# Designing a minibinder for a YabP/YqfC family sporulation protein

A lone cysteine sits on a strand of this target, a YabP/YqfC family sporulation protein from Eubacteriales. The site around it mixes hydrophobic side chains, serines and acidic residues.

Target sequence: MQEKKTPAARPAESPAAKLPHHLIVEDRGVLTATGVTRVVSCDETGATLETQQGTLLVGGEGLSVSELSIQTGEVKIFGRIESVQYTEPAPAAGGLWRRLLR

Starting minibinder, 85 residues long: QELIIQAETKNYKFELFMERKGGKLYMWFIIRDENGEEIFRQRMRLSEEEEEEEEEEEEEEIRRKFRRMLRQFLRFYRQFLAEQQ

Predicted structure:
Amino acid sequence: MQEKKTPAARPAESPAAKLPHHLIVEDRGVLTATGVTRVVSCDETGATLETQQGTLLVGGEGLSVSELSIQTGEVKIFGRIESVQYTEPAPAAGGLWRRLLR
Amino acid sequence: QELIIQAETKNYKFELFMERKGGKLYMWFIIRDENGEEIFRQRMRLSEEEEEEEEEEEEEEIRRKFRRMLRQFLRFYRQFLAEQQ
């Protein structure tokens, strides 16, 4: 019996591109972030941004997103910046249970 | 909820709508990807007070905020169109 030969390793890498993350806060009036994968929410008092490095929580007053680019995941927020905090991405509850059930 | 504008680019859907909640008026701007997942969500409160008194200054502020959100919507839409060329 002859087995069909499998082709050499294909370029199977997903184009899930790495998005370098940078954060710049200027005069507490303009926040610029790159590598943002999603703007989960923004209102006048807070913004939640997802990045490949974690979730970025921005607190302040009069906040609004003034620029959004899908090429680099660039987000620019205007307002008075009062706080900036990173948190780790929350583990998916369903994913944990699936690991335990295996 | 009152839909104001809906628009599409190649890979994204844009929505702008108004909502009255708790006696206040809000505007929402949402962008979704091809799978319907939100990639952007922003809310702006248009009215400053829970009970709106019809003062000319407050009405002008509401109109200013409305126009600001509308300009933001159009700017993002045009930018997404250009980036997807």

All structures and binding outcomes here are computed predictions, not measurements.

The binder's fourth strand pairs with the target from Val39 to Cys42, while its helix runs along the target from Val65 to Gln71. Every substitution is in the binder, and each variant is compared with the running best, initially the starting design.

## F40R + F76R

What happens when Phe40 on the pairing strand and Phe76 on the helix both become arginine? Predicted binding is far weaker, with no reliable pose. Both rings rested against the target's Val65 and Leu68, so charges probably suit this hydrophobic patch poorly.

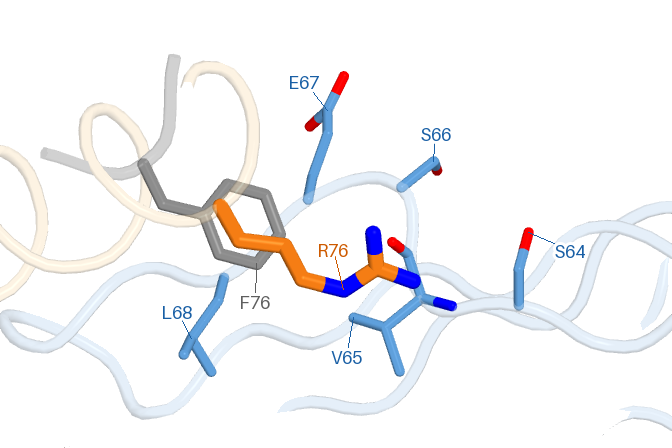
F76R overlaid on the earlier pose near target Val65 to Leu68, with the old side chain gray, the new one orange and target residues blue. Here and below, any dashes link polar atoms that lie close in one sampled model; some don't hold up in repeat predictions, and the text doesn't count them.

## F40L + F80I

How do aliphatic side chains fare in place of strand Phe40 and helix Phe80? The modelled interface deteriorates. Leu40 keeps the ring's partners, target Val39, Val65 and Leu68, but Ile80 holds only target Ile70 and loses Leu68. Smaller side chains may fill this surface less completely.

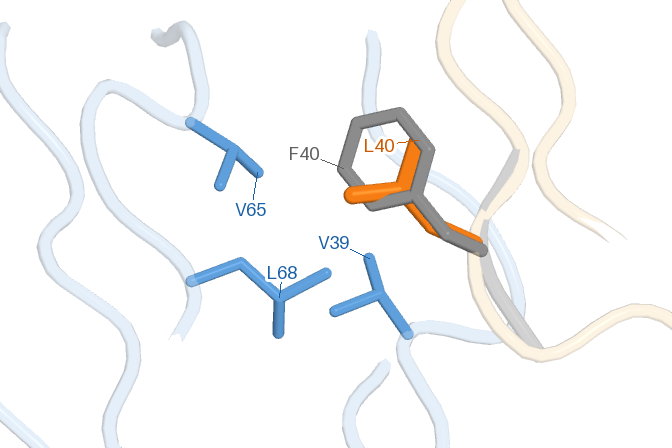
F40L beside target Val39, Val65 and Leu68.

## R43N + R45A

What follows from exchanging these strand arginines for asparagine and alanine? Predicted affinity falls. Asn43 preserves the backbone pairing with target Cys42 but loses the salt bridge to target Asp43, and Ala45 gives up a backbone hydrogen bond to target Glu44. Positive charge plausibly suits this acidic corner.

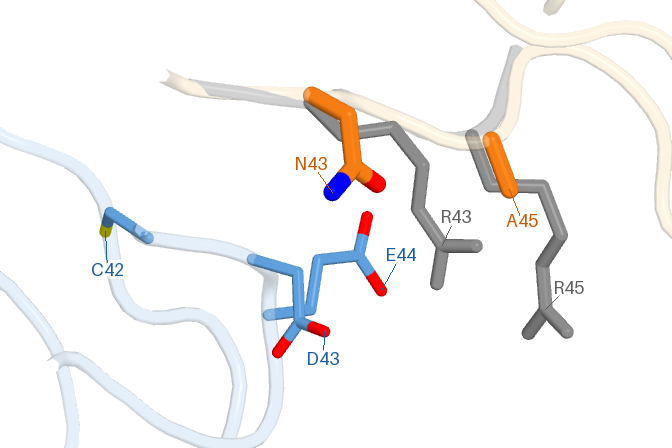
R43N + R45A near target Cys42, Asp43 and Glu44.

## E19R + Q79R

How does the design respond to arginines at position 19, on the second strand, and 79, on the helix? Predicted binding is stronger, and this variant becomes the running best.

Gln79 hydrogen-bonded to the backbone of target Leu68. Arg79 instead forms a salt bridge with target Glu67 and lies against Ser69, although binder Arg45 loses its bond to target Glu44. Position 19 makes no lasting contact either way, so the new charge pair is the likelier explanation, though it is not tested alone.

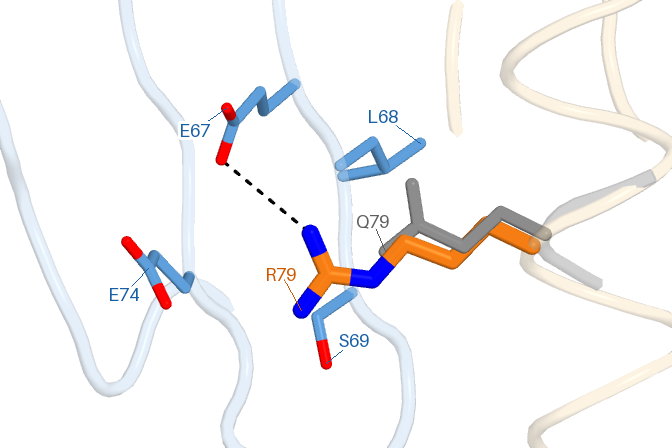
Q79R among target Glu67, Leu68, Ser69 and Glu74.

## E38T + F40V

What comes of threonine at loop position 38 with valine at strand position 40? Predicted affinity falls sharply. Position 38 only grazes target Arg38 before and after. Val40 keeps target Val39 but no longer reaches Val65 or Leu68, and binder Gln72 and Arg75 lose their hydrogen bonds to the target backbone. A large side chain at 40 may help seat the helix.

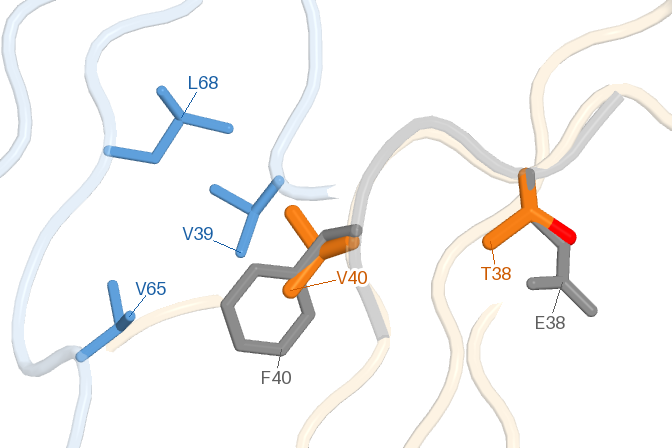
E38T + F40V with target Val39, Val65 and Leu68.

## I39E + Q72N

Where does the design stand with glutamate at strand position 39 and asparagine at helix position 72? It is far inferior by the score. Both positions keep their hydrogen bonds, to the backbones of target Val39 and Val65 respectively. Binder Arg79 leaves target Ser69 and binder Arg41 gains target Ser41, but these shifts hardly explain so large a drop.

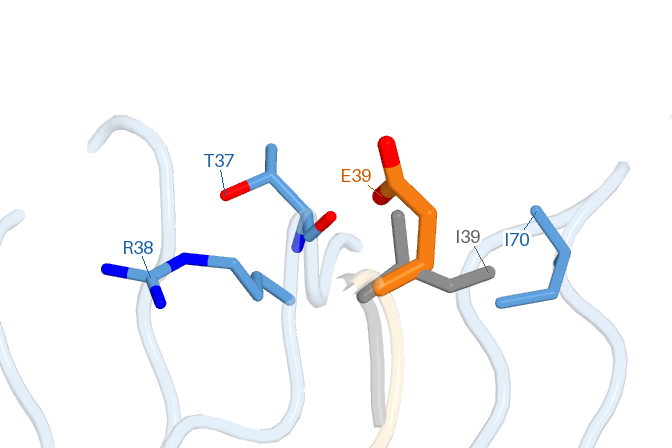
I39E near target Thr37, Arg38 and Ile70.

## F80Y + E83Y

What do tyrosines at 80 and 83, near the end of the helix, do? The modelled interface deteriorates greatly. Tyr80 gains a hydrogen bond to the backbone of target Ile70 and touches Gln71, but loses Leu68. Glu83 hydrogen-bonded to target Ser69 and the backbones of Ile70 and Gln71, whereas Tyr83 merely leans on Gln71. The new contacts apparently cannot replace that network.

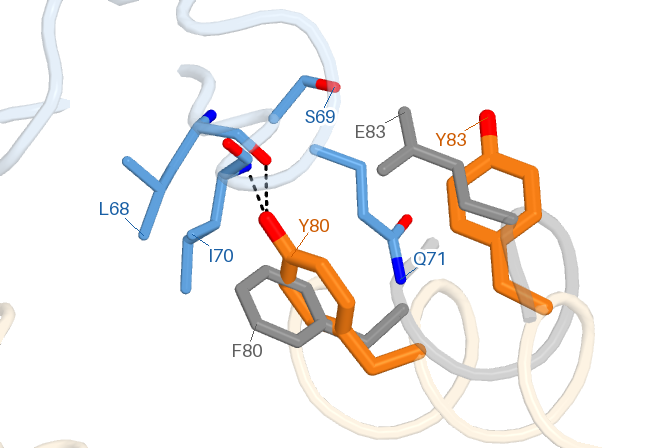
F80Y + E83Y along target Leu68 to Gln71.

## F40K + R75F

How does lysine at strand position 40 work alongside phenylalanine at helix position 75? Predicted binding is much weaker, and the binder finds no dependable placement. Lysine brings charge to the patch around target Val39, while phenylalanine cannot make Arg75's hydrogen bond to the backbone of target Ser66. Either could contribute.

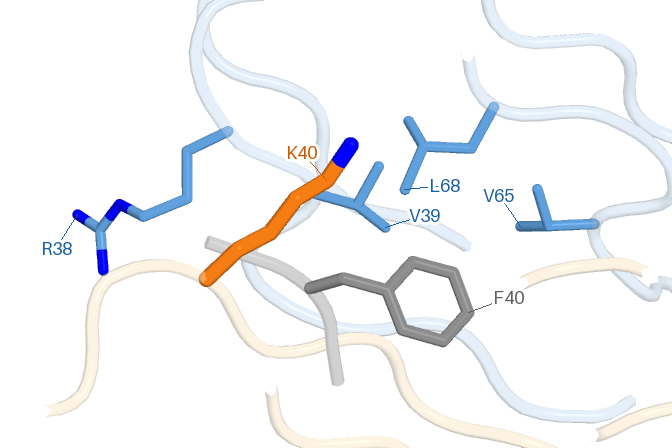
F40K superimposed on the earlier pose near target Val39, Val65 and Leu68.

## N35D + E83R

What is the effect of aspartate at loop position 35 and arginine at helix position 83? Predicted affinity falls steeply, leaving the pose uncertain. Asn35 had no persistent contact, so suspicion rests on position 83, where arginine cannot accept hydrogen bonds from the target's loop as glutamate can.

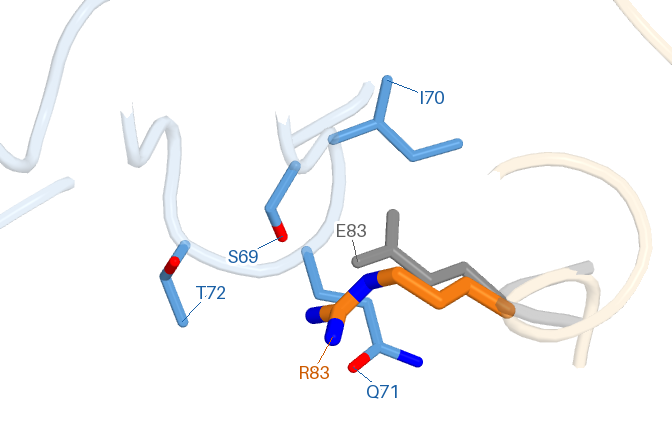
E83R placed on the earlier pose beside target Ser69, Ile70 and Gln71.

## Q72E + E83D

What if helix residues Gln72 and Glu83 become glutamate and aspartate? The variant is far inferior by the score and has no trustworthy pose. Glu72 lacks the amide that could donate a hydrogen bond to the backbone of target Val65. Asp83 keeps its charge but may be too short for the bonds around target Ser69.

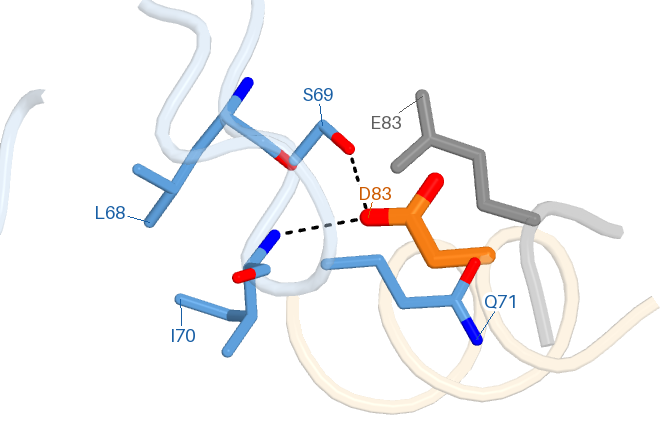
E83D near target Leu68 to Gln71.

## E34M + E83Y

How does tyrosine at helix position 83 fare when paired with methionine at loop position 34? Predicted binding is weaker. Position 34 stays clear of the target, and Tyr83 again trades glutamate's hydrogen bonds for contact with target Gln71 alone. The drop is smaller than with F80Y + E83Y, suggesting that Tyr80 carried a cost of its own.

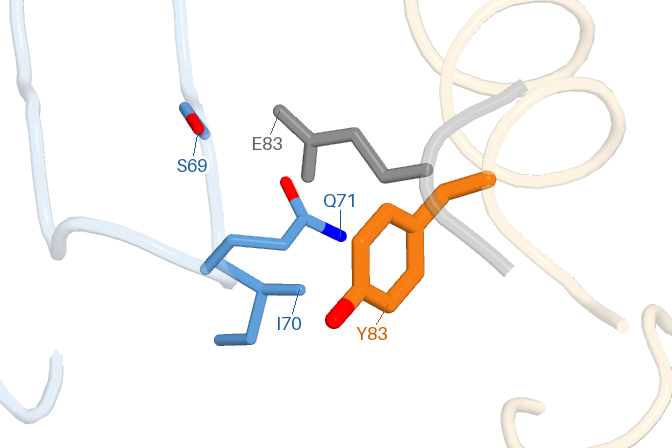
E83Y beside target Ser69, Ile70 and Gln71.

## R75Y + F80L

What do tyrosine at 75 and leucine at 80 make of the helix face? The modelled interface deteriorates markedly. Tyr75 swaps a bond to the backbone of target Ser66 for packing and a hydrogen bond with Glu67. Leu80 keeps target Ile70 but loses Leu68, and binder Glu83 lets go of Ile70. Reaching Leu68 from position 80 may steady this end of the helix.

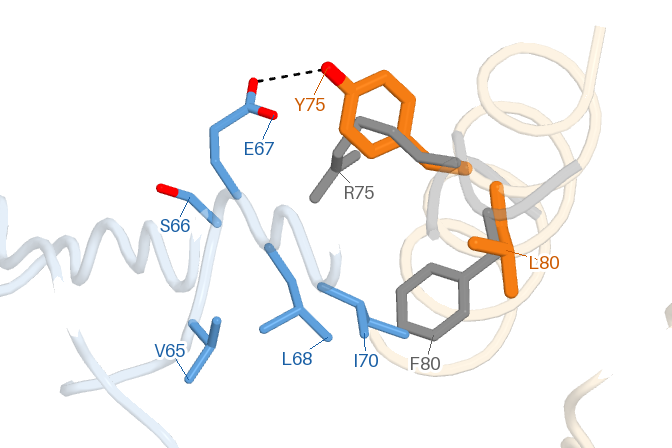
R75Y + F80L along target Val65 to Leu68 and Ile70.

## I39W + E83S

What results from tryptophan at strand position 39 and serine at helix position 83? Predicted affinity falls. Trp39 keeps the strand pairing, adds a hydrogen bond to the backbone of target Thr37 and covers Leu68 and Ile70. Ser83, however, only brushes target Ile70 and Gln71. Losing glutamate's network probably outweighs whatever tryptophan offers.

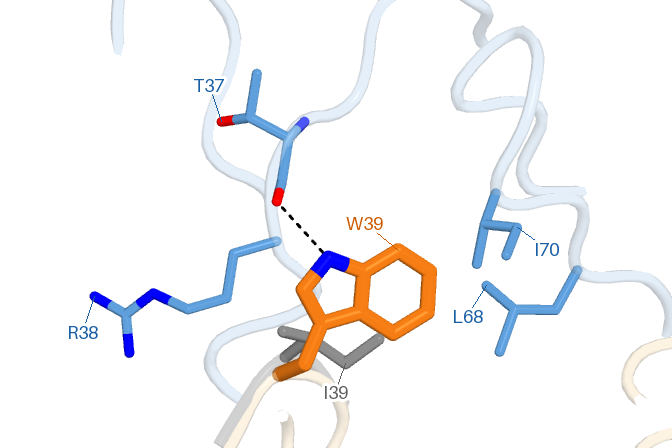
I39W among target Thr37, Arg38, Leu68 and Ile70.

## Q42Y + Q72R

How does the binder take tyrosine at strand position 42 and arginine at helix position 72? Predicted binding is far weaker, and no convincing pose emerges. Both glutamines hydrogen-bonded to the backbone of target Val65, and Gln42 also nestled against target Cys42 and Ser64. Larger side chains may crowd this junction.

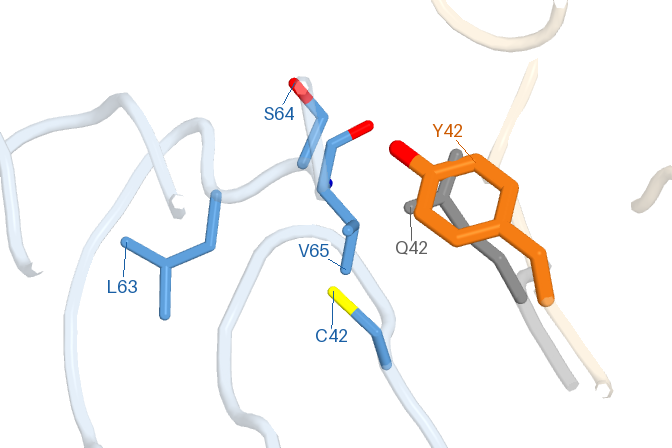
Q42Y overlaid on the earlier pose near target Cys42, Leu63, Ser64 and Val65.

## F40E + R41Q

What happens with glutamate at 40 and glutamine at 41, neighbours on the pairing strand? Predicted affinity falls a long way, and the pose is unresolved. Arg41 bonded to target Val39 and Cys42 through its backbone, which glutamine could also do. The likelier cause is a carboxylate where Phe40 met hydrophobic side chains.

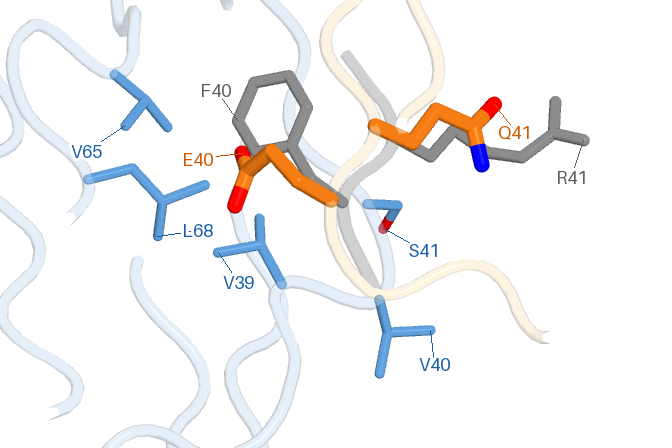
F40E + R41Q laid over the earlier pose near target Val39 to Ser41, Val65 and Leu68.

## Q72I + F76I

What do isoleucines at helix positions 72 and 76 bring? The modelled interface improves, making this variant the running best.

Ile72 replaces a hydrogen bond to the backbone of target Val65 with packing against Val65 and Ser66. Ile76 gives up Val65 but keeps the ring's contacts with target Ser66, Glu67 and Leu68. Binder Gln42 also settles against target Val65, Arg75 against target Glu67, and Arg45 regains its bond to target Glu44. The isoleucines seem to share out the hydrophobic surface, though neither can be credited separately.

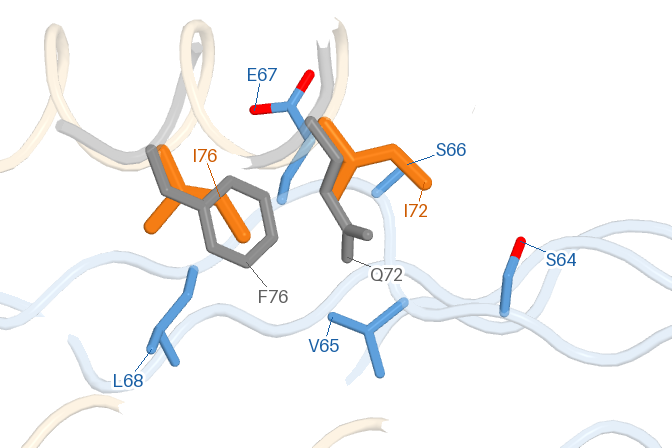
Q72I + F76I along target Ser64 to Leu68.

## A7L + E48S

How do leucine at 7, on the first strand, and serine at loop position 48 affect the design? Predicted binding is essentially unchanged, so the running best stays. Neither position engages the target before or after, and binder Ile72 slips off target Val65 without evident cost.

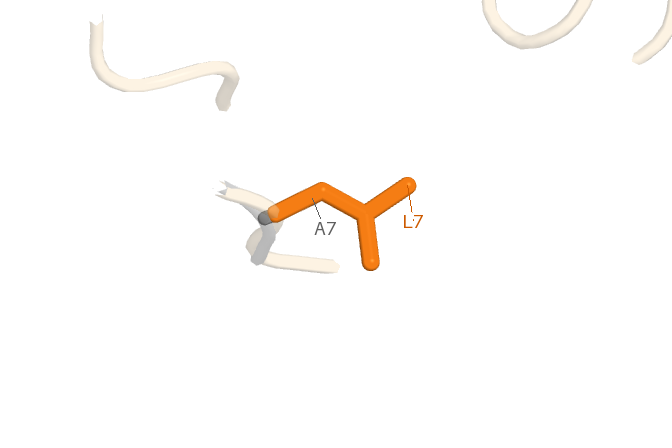
A7L, with no target residue near enough to be drawn.

## What this target wants from a binder

The best design overall carries E19R + Q72I + F76I + Q79R and is superior to the start by the score, with a confidently modelled interface.

Final sequence: QELIIQAETKNYKFELFMRRKGGKLYMWFIIRDENGEEIFRQRMRLSEEEEEEEEEEEEEEIRRKFRRMLRIFLRIYRRFLAEQQ

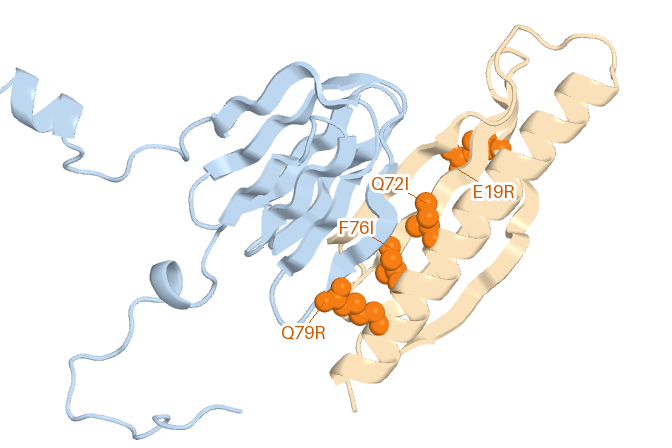
The whole final complex, with the target pale blue, the binder pale orange and side chains that differ from the start as orange spheres.

The predictions favor a binder strand paired with the target through the backbones of positions 39, 41 and 43. On that strand they favor Phe40 over target Val39, Val65 and Leu68, Gln42 beside target Cys42, and Arg43 opposite target Asp43.

On the helix, they favor isoleucines together at 72 and 76, and Phe80 spanning target Leu68 and Ile70. Arg79 supplies positive charge, bridging to both target Glu67 and Glu74 in the final model, while Glu83 has the reach and hydrogen-bond acceptors for the target's Ser69 to Gln71.

The predictions argue against charged or smaller side chains at 40, charge at 76, and replacing Phe80 or Glu83. Since substitutions always came in pairs, these preferences are inferences, firmest at positions 40, 80 and 83, where different combinations point the same way.